# Nanobody replacements against ribosome-binding factor A

The target was ribosome-binding factor A from Myxococcales.

Target sequence: MAGEVKRASRVAEGIREELSLLLTTRVRDPRLSGVLVSRVALTDDLRSARVYFRLLEGGDGDRIEAAKTGLSKAAGLLRKELGAKLKLRVVPELRFTYDEGQEARDRIDALLEEVRRERKPGE

Starting nanobody, numbered sequentially rather than by an antibody scheme: QVQLQESGGGLVQAGGSLRLSCAASGSISSIYYMGWYRQAPGKQREFVAISNNVNASYAGSVKGRFTISRDNAKNTVYLQMNSLEPEDTAVYYCNVVRLNRNYWGQGTQVTVSA

Computed backbone of the complex, before any changes:
């Protein structure tokens, strides 16, 4: 059977995409200027979403806590917009977690891209 | 694919000012983040400033002296650098994030003499 995307996975990706747009266009909080949503994980009952985020400027503990505080203060607005945009009957609670694993992967990817540009003449 | 063209670097005395510009072209829809990083000789590239469409933030070492701004109609980001100090000497790199991918300019040299 050709697989269909599970509803939970499709909703989680929709949340990731919409949060990314909202955080960069609608939420006025300087603590969030470099926040990038890397992935979203929904609970089975779809009532809670764990939103993993990265900081483009990099982050120490103080910067990460400032971002978590700003995200928490924005959570009400974010949930309201998610419900309207994705037409969700029940909008999940948002829990924000810094994605330390993605930070390491991003550093490796940046190094590989730099090497590729230096060695490769074409596109 | 995004191309970045930086300008505005140069030599300036301590206490002086410079304004850097970086224009983005190519596949430029959905550019959510534009920013500046810098790298002094023998040091790692460090964050200077970043802006999305509604917010800006700064490294502690430049806060109050540097101002990032954007002209979205021109897909251009600026860095106004005031009260420059010799410690600000570095190659300054424009950074753009589009669709979760980073794009970098070639860099522009800023040299602040005592």
């Amino acid at each position: 059977m050709a697989g269909e995307v599970k509803r939970a996975s499709r909703v989680a990706e929709g949340i990731r995409e919409e949060l990314s747009l909202l955080l960069t266009t609608r939420v006025r909080d300087p603590r969030l200027s470099g926040v990038l949503v890397s992935r979203v994980a929904l609970t089975d009952d779809l009532r809670s979403a764990r939103v993993y985020f990265r900081l483009l400027e990099g982050g120490d503990g103080d910067r990460i806590e400032a971002a978590k505080t700003g995200l928490s203060k924005a959570a009400g607005l974010l949930r309201k917009e998610l419900g309207a945009k994705l037409k969700l009957r029940v909008v999940p609670e948002l829990r924000f977690t810094y994605d330390e694993g993605q930070e390491a992967r991003d550093r490796i990817d940046a190094l590989l891209e730099e090497v590729r540009r230096e060695r490769k003449p074409g596109e | 694919q995004v191309q970045l063209q930086e300008s505005g670097g140069g030599l300036v005395q301590a206490g002086g000012s410079l304004r850097l510009s970086c224009a983005a072209s190519g596949s430029i829809s959905s550019i959510y983040y534009m920013g500046w990083y810098r790298q002094a000789p023998g040091k790692q590239r460090e964050f200077v400033a970043i802006s999305n469409n509604v917010n800006a933030s700064y490294a502690g070492s430049v806060k109050g002296r540097f101002t990032i701004s954007r002209d979205n109609a021109k897909n251009t980001v600026y860095l106004q650098m005031n009260s420059l100090e010799p410690e600000d000497t570095a190659v300054y790199y424009c950074n753009v994030v589009r669709l979760n991918r980073n794009y970098w300019g070639q860099g522009t040299q800023v040299t602040v003499s005592a």

All structures were computed, as was every verdict on whether a replacement helped, harmed or preserved binding; nothing was measured.

Trial 1. Consider Tyr32Leu in the binder's CDR1, which improved predicted binding over the starting design. Tyrosine had rested against the target's helical Leu21 and Thr24; leucine kept both and added Ser20, perhaps because a compact aliphatic group fitted the helix better than a ring. Elsewhere, binder Tyr33 gained a hydrogen bond to the target's Gly34 backbone, and binder Leu99 engaged target Arg16 and Glu17, while binder Ile50 and Asn55 gave up some packing. This variant became the baseline.

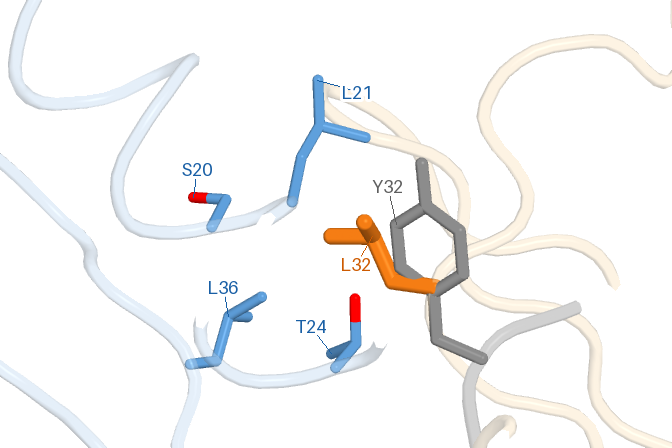
Tyr32Leu beside target Ser20, Leu21, Thr24 and Leu36, with the old side chain gray, the new one orange and target residues blue. The close-ups each come from a single predicted structure, whose polar contacts are dashed; the text follows the consensus of the predictions, so the two can differ.

Trial 2. Asn53Pro, in the binder's CDR2, sharply weakened predicted binding. Asparagine had touched target Thr25 and shared a backbone-to-backbone hydrogen bond with target Thr24. With proline, the complex could not be modelled reliably. Proline lacks an amide hydrogen and restricts backbone angles, either of which might have disturbed that pairing. The baseline was kept.

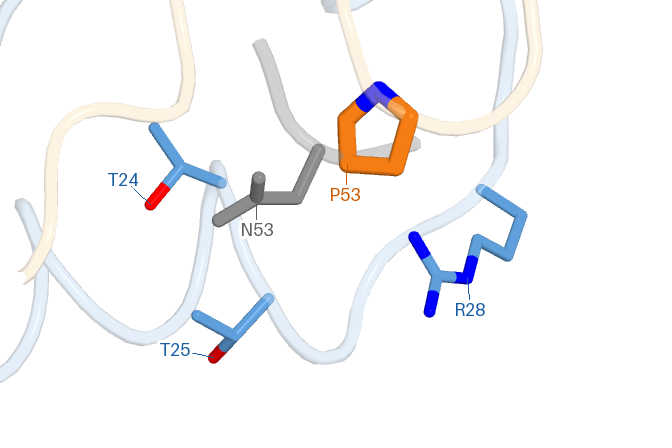
Asn53Pro with target Thr24, Thr25 and Arg28.

Trial 3. When Tyr33Trp was introduced into the baseline's CDR1, predicted binding declined steeply. Tyrosine had lain against target Thr24, Gly34, Val35 and Leu56, hydrogen-bonding to the backbone of Gly34 and Val35. The variant had no dependable docked structure. Tryptophan is larger and lacks the hydroxyl, so it probably could not reproduce this combination of close fit and polar anchoring. Tyr33 stayed.

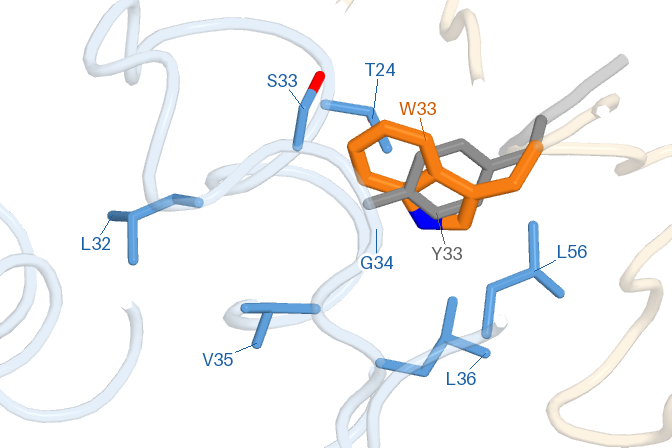
Tyr33Trp among target residues including Thr24, Gly34, Val35 and Leu56.

Trial 4. Consider Leu99Ala in the binder's CDR3, which worsened predicted binding. Leucine had packed against the target's helical Glu17 while its backbone hydrogen-bonded to target Arg16. Alanine made no lasting contact. That even the backbone bond disappeared suggested that the leucine side chain had helped hold the loop against the helix. The replacement was dropped.

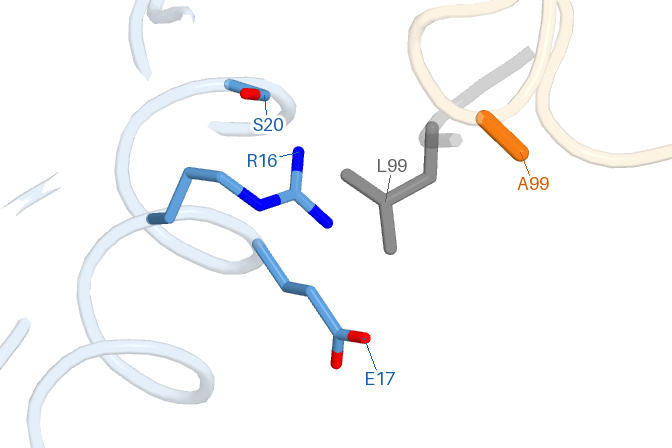
Leu99Ala near target Arg16, Glu17 and Ser20.

Trial 5. Val97Leu, also in the binder's CDR3, greatly reduced predicted binding. Valine had met two hydrophobic target residues, Leu36 on a strand and Leu56 in a loop. Leucine preserved the nonpolar chemistry, yet the binder's placement became uncertain. Its extra carbon and different branching may have crowded a site that valine already filled. The baseline did not change.

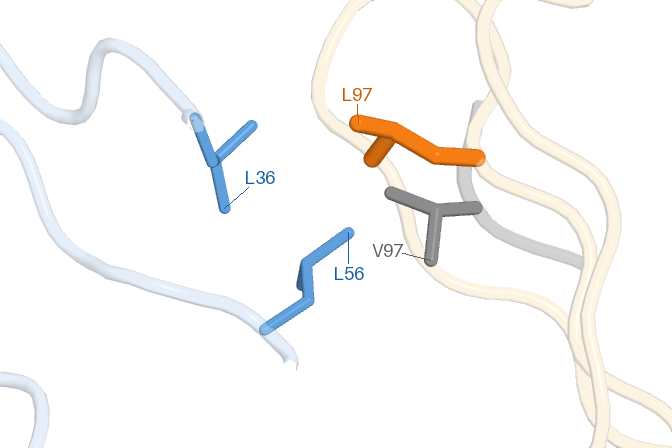
Val97Leu with target Leu36 and Leu56.

Trial 6. When Val54Lys was introduced into the baseline's CDR2, predicted binding fell sharply. Valine had sat against target Thr25 and Arg28, where the helix gave way to a loop. No trustworthy binding arrangement emerged for lysine. A long, positively charged side chain would plausibly lose valine's compact packing and sit uncomfortably near the arginine. Val54 was retained.

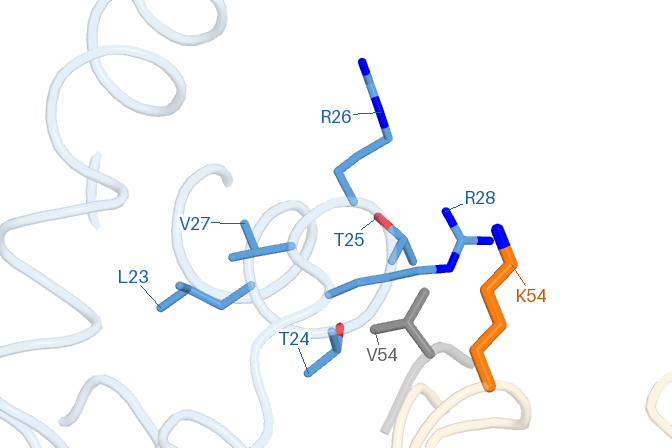
Val54Lys laid onto the baseline's pose, with target residues Leu23 through Arg28.

Trial 7. Consider Asn52Tyr in the binder's CDR2, which made predicted binding much worse. Asparagine had packed against target Thr24, a residue also contacted by binder positions 32, 33 and 53. With tyrosine, the model did not settle on a reliable complex. An aromatic ring may have been too bulky for such a busy spot. The variant was set aside.

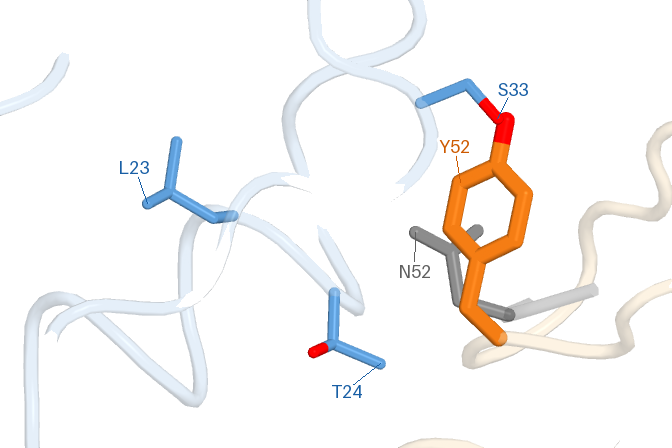
Asn52Tyr near target Leu23, Thr24 and Ser33.

Trial 8. Leu99His, in the binder's CDR3, weakened predicted binding. Histidine held neither of leucine's contacts with target Arg16 and Glu17. Binder Asn100 exchanged its hydrogen bond to Arg16 for packing on target Leu36 and a bond to the target's Val37 backbone, and binder Tyr33 lost its bond to target Gly34. Together with the alanine result, this suggested that a sizeable aliphatic side chain helped position the loop. Leu99 remained.

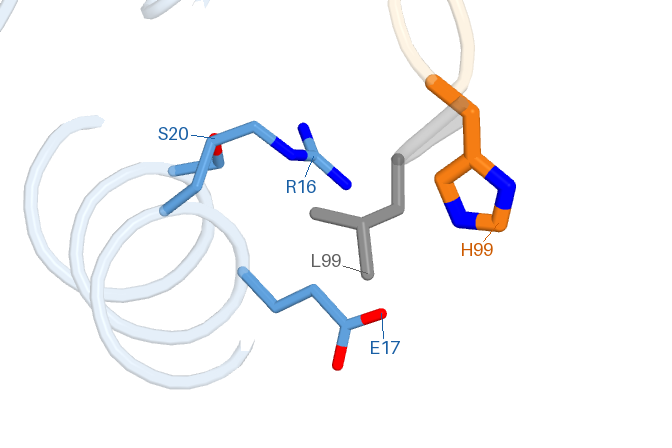
Leu99His beside target Arg16, Glu17 and Ser20.

Trial 9. When Asn53Ala was introduced into the baseline's CDR2, predicted binding improved. Alanine kept both the backbone pairing with target Thr24 and the packing on target Thr25, so the contacts did not explain the gain. The asparagine amide seemed dispensable, and a methyl group may have offered the same fit with less polar surface to desolvate. The new baseline carried Tyr32Leu + Asn53Ala.

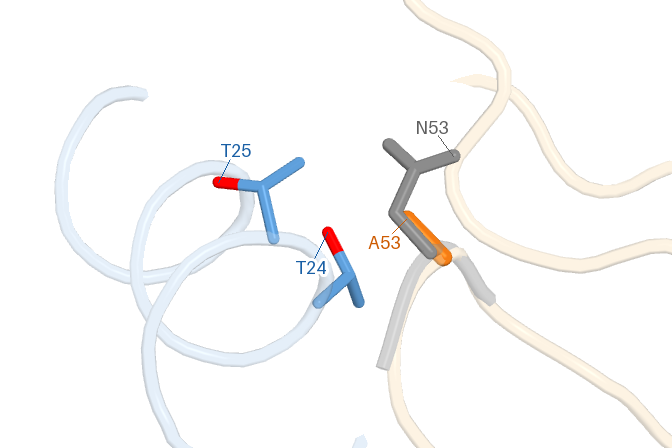
Asn53Ala with target Thr24 and Thr25.

Trial 10. Consider Ala53Thr at the same binder position, which lowered predicted binding. Threonine preserved the backbone pairing and added another hydrogen bond to the target's Thr24 backbone, but lost the packing on target Thr25. The extra bond apparently did not compensate, perhaps because a branched, polar side chain fitted less neatly than a methyl group. Ala53 was carried forward.

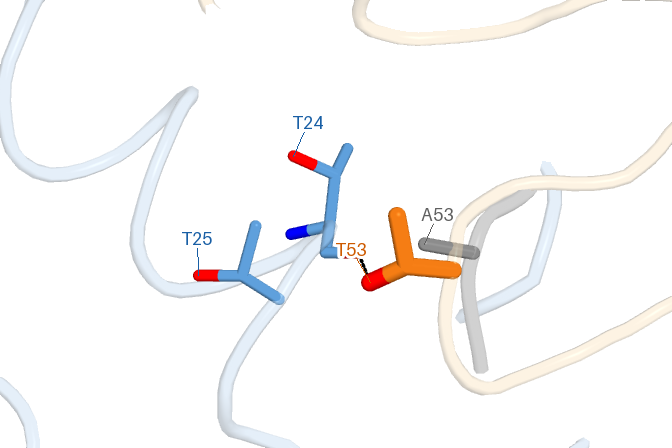
Ala53Thr with target Thr24 and Thr25.

Trial 11. Val54Asp, in the binder's CDR2, severely weakened predicted binding. In this baseline, valine had packed against target Thr25 and Arg28, and its backbone had hydrogen-bonded to Arg28. Aspartate could in principle have paired with the arginine, but the variant could not be placed with confidence. Since charges of both signs had fared badly, nonpolar packing probably mattered more here than electrostatics. The baseline stood.

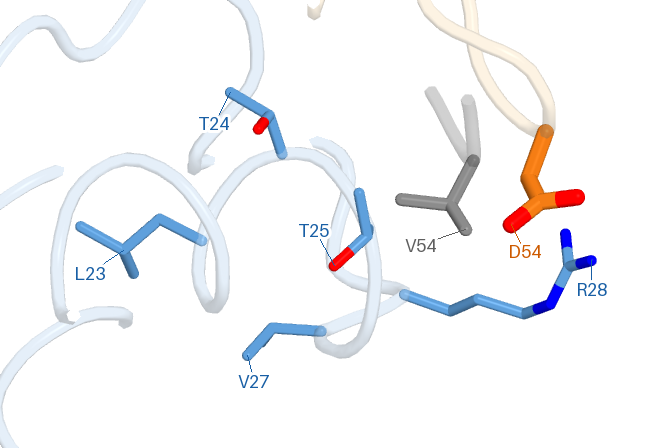
Val54Asp laid onto the baseline's pose, near target residues including Thr25, Val27 and Arg28.

Trial 12. When Leu32Ile was introduced into the baseline's CDR1, predicted binding dropped steeply. Leucine had covered target Ser20, Leu21 and Thr24, whereas its isomer gave no reliable bound structure. The two are similar in size and hydrophobicity, so shape was the likely cause: isoleucine branches next to the backbone, which may have spoiled the fit or the loop conformation. Leu32 was kept.

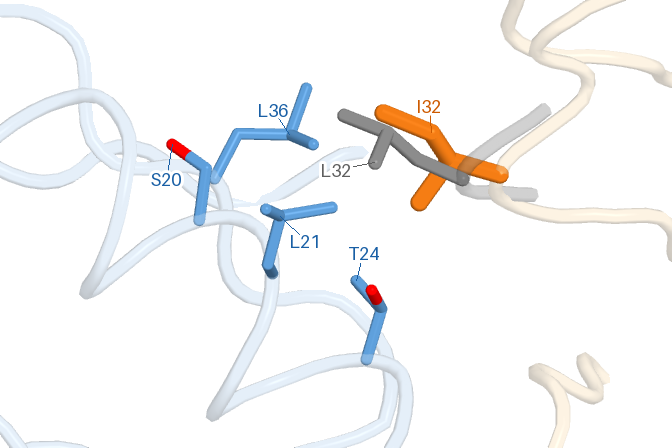
Leu32Ile near target Ser20, Leu21, Thr24 and Leu36.

Trial 13. Consider Arg101Gly in the binder's CDR3, which improved predicted binding. Neither residue touched the target consistently, and the only contact change was that binder Leu32 no longer packed against target Leu21. The contacts therefore left the gain unexplained. Removing a positive charge or giving the loop more freedom might have helped indirectly. The baseline now carried Tyr32Leu + Asn53Ala + Arg101Gly.

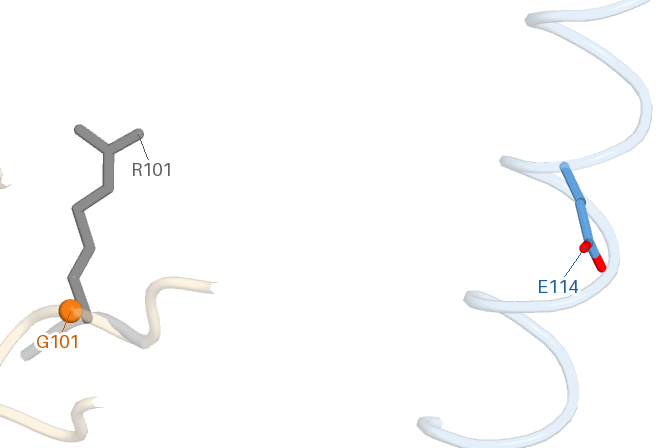
Arg101Gly with target Glu114.

Trial 14. Leu32Gln, in the binder's CDR1, greatly weakened predicted binding. Leucine had packed against target Ser20 and Thr24; glutamine kept only Thr24, and its amide gained no hydrogen bond in return. Taken with tyrosine and isoleucine, this suggested that the helix surface favored both leucine's nonpolar character and its particular shape. The replacement was not adopted.

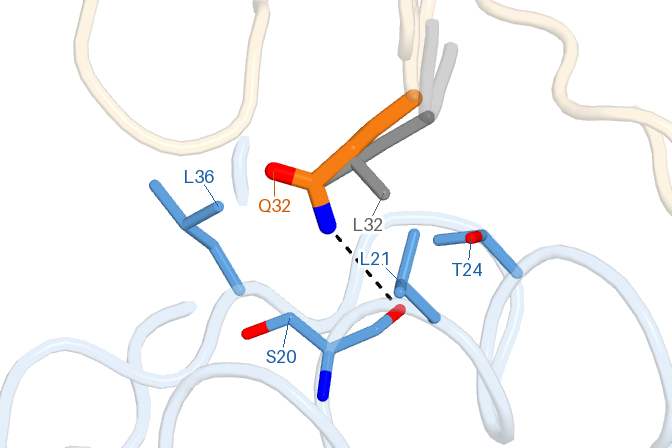
Leu32Gln near target Ser20, Leu21, Thr24 and Leu36.

Trial 15. When Asn52Val was introduced into the baseline's CDR2, predicted binding declined sharply. Asparagine had rested on target Thr24, and with valine the docking became uncertain. Valine is small, so bulk alone could not account for both this result and the tyrosine one. Asparagine's shape or polar amide may have supported the loop, although its packing contact did not establish this. Asn52 stayed.

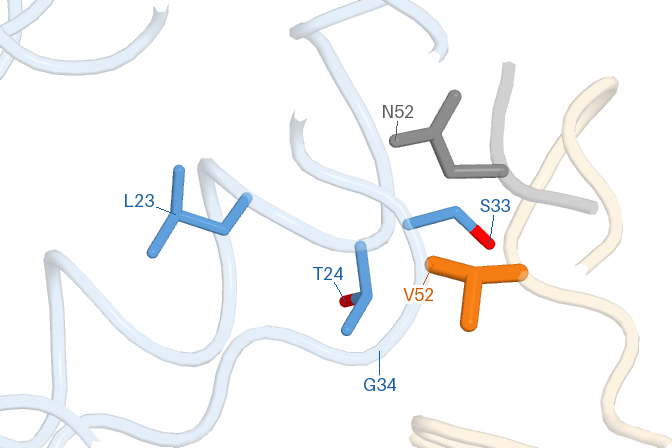
Asn52Val with target Leu23, Thr24, Ser33 and Gly34.

Trial 16. Consider Ala56Pro in the binder's CDR2, which worsened predicted binding. Both residues only grazed target Ser33, but the neighboring binder Asn55 lost its packing on Ser33 and its hydrogen bonds to the target backbone at Val27 and Asp29. Proline probably reshaped the binder's loop and drew Asn55 out of position. The baseline was unchanged.

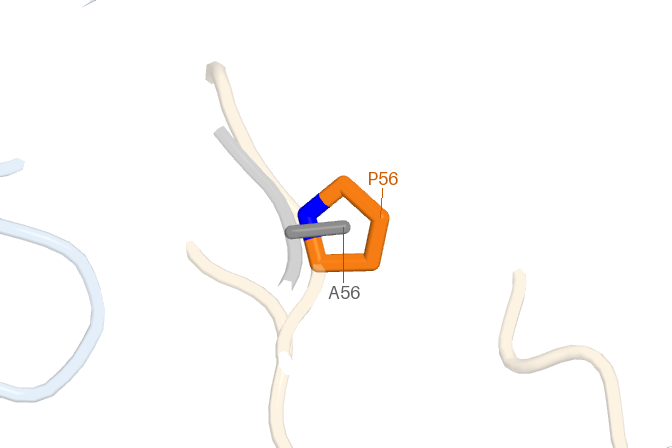
Ala56Pro, with no target residue close enough to be drawn.

The best design overall was Tyr32Leu + Asn53Ala + Arg101Gly. Its predicted binding was far better than that of the starting nanobody, and its interface was modelled with confidence.

Final sequence: QVQLQESGGGLVQAGGSLRLSCAASGSISSILYMGWYRQAPGKQREFVAISNAVNASYAGSVKGRFTISRDNAKNTVYLQMNSLEPEDTAVYYCNVVRLNGNYWGQGTQVTVSA

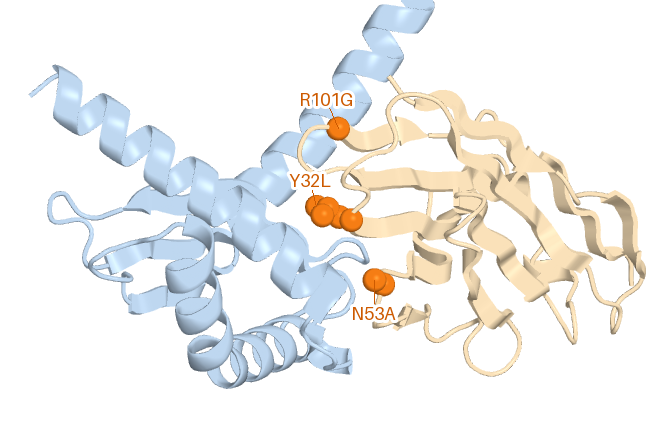
The whole final complex, with the target pale blue, the binder pale orange and side chains that differ from the start as orange spheres.

Against this target, the predictions favored closely fitted side chains around the helix bearing Thr24. Binder position 32 preferred leucine, against target Ser20 and Thr24. Position 33 favored tyrosine, which linked Thr24 to target Gly34, Val35 and Leu56 through packing and hydrogen bonds to the backbone. In CDR2, the preferred residues were asparagine at 52, alanine at 53 with its backbone paired to Thr24, and a compact, nonpolar valine at 54 against target Thr25 and Arg28. Binder Asn55 anchored the following target loop, with alanine preferred to proline beside it.

In CDR3, the predictions favored valine at 97 against target Leu36 and Leu56, leucine at 99 against target Glu17 and Leu21, and glycine over arginine at 101. Binder Asn100 bonded to target Arg16, while framework Tyr37 and Phe47 met target Leu56 and Glu57, respectively; like Asn55, these were never replaced, so their requirements remained untested.

The predictions disfavored added bulk at binder positions 33, 52 and 97, branching next to the backbone at 32, 52 and 53, glutamine at 32, either charge at 54, proline at 53 or 56, and alanine or histidine at 99. Even replacements as conservative as leucine to isoleucine or valine to leucine carried a large predicted cost.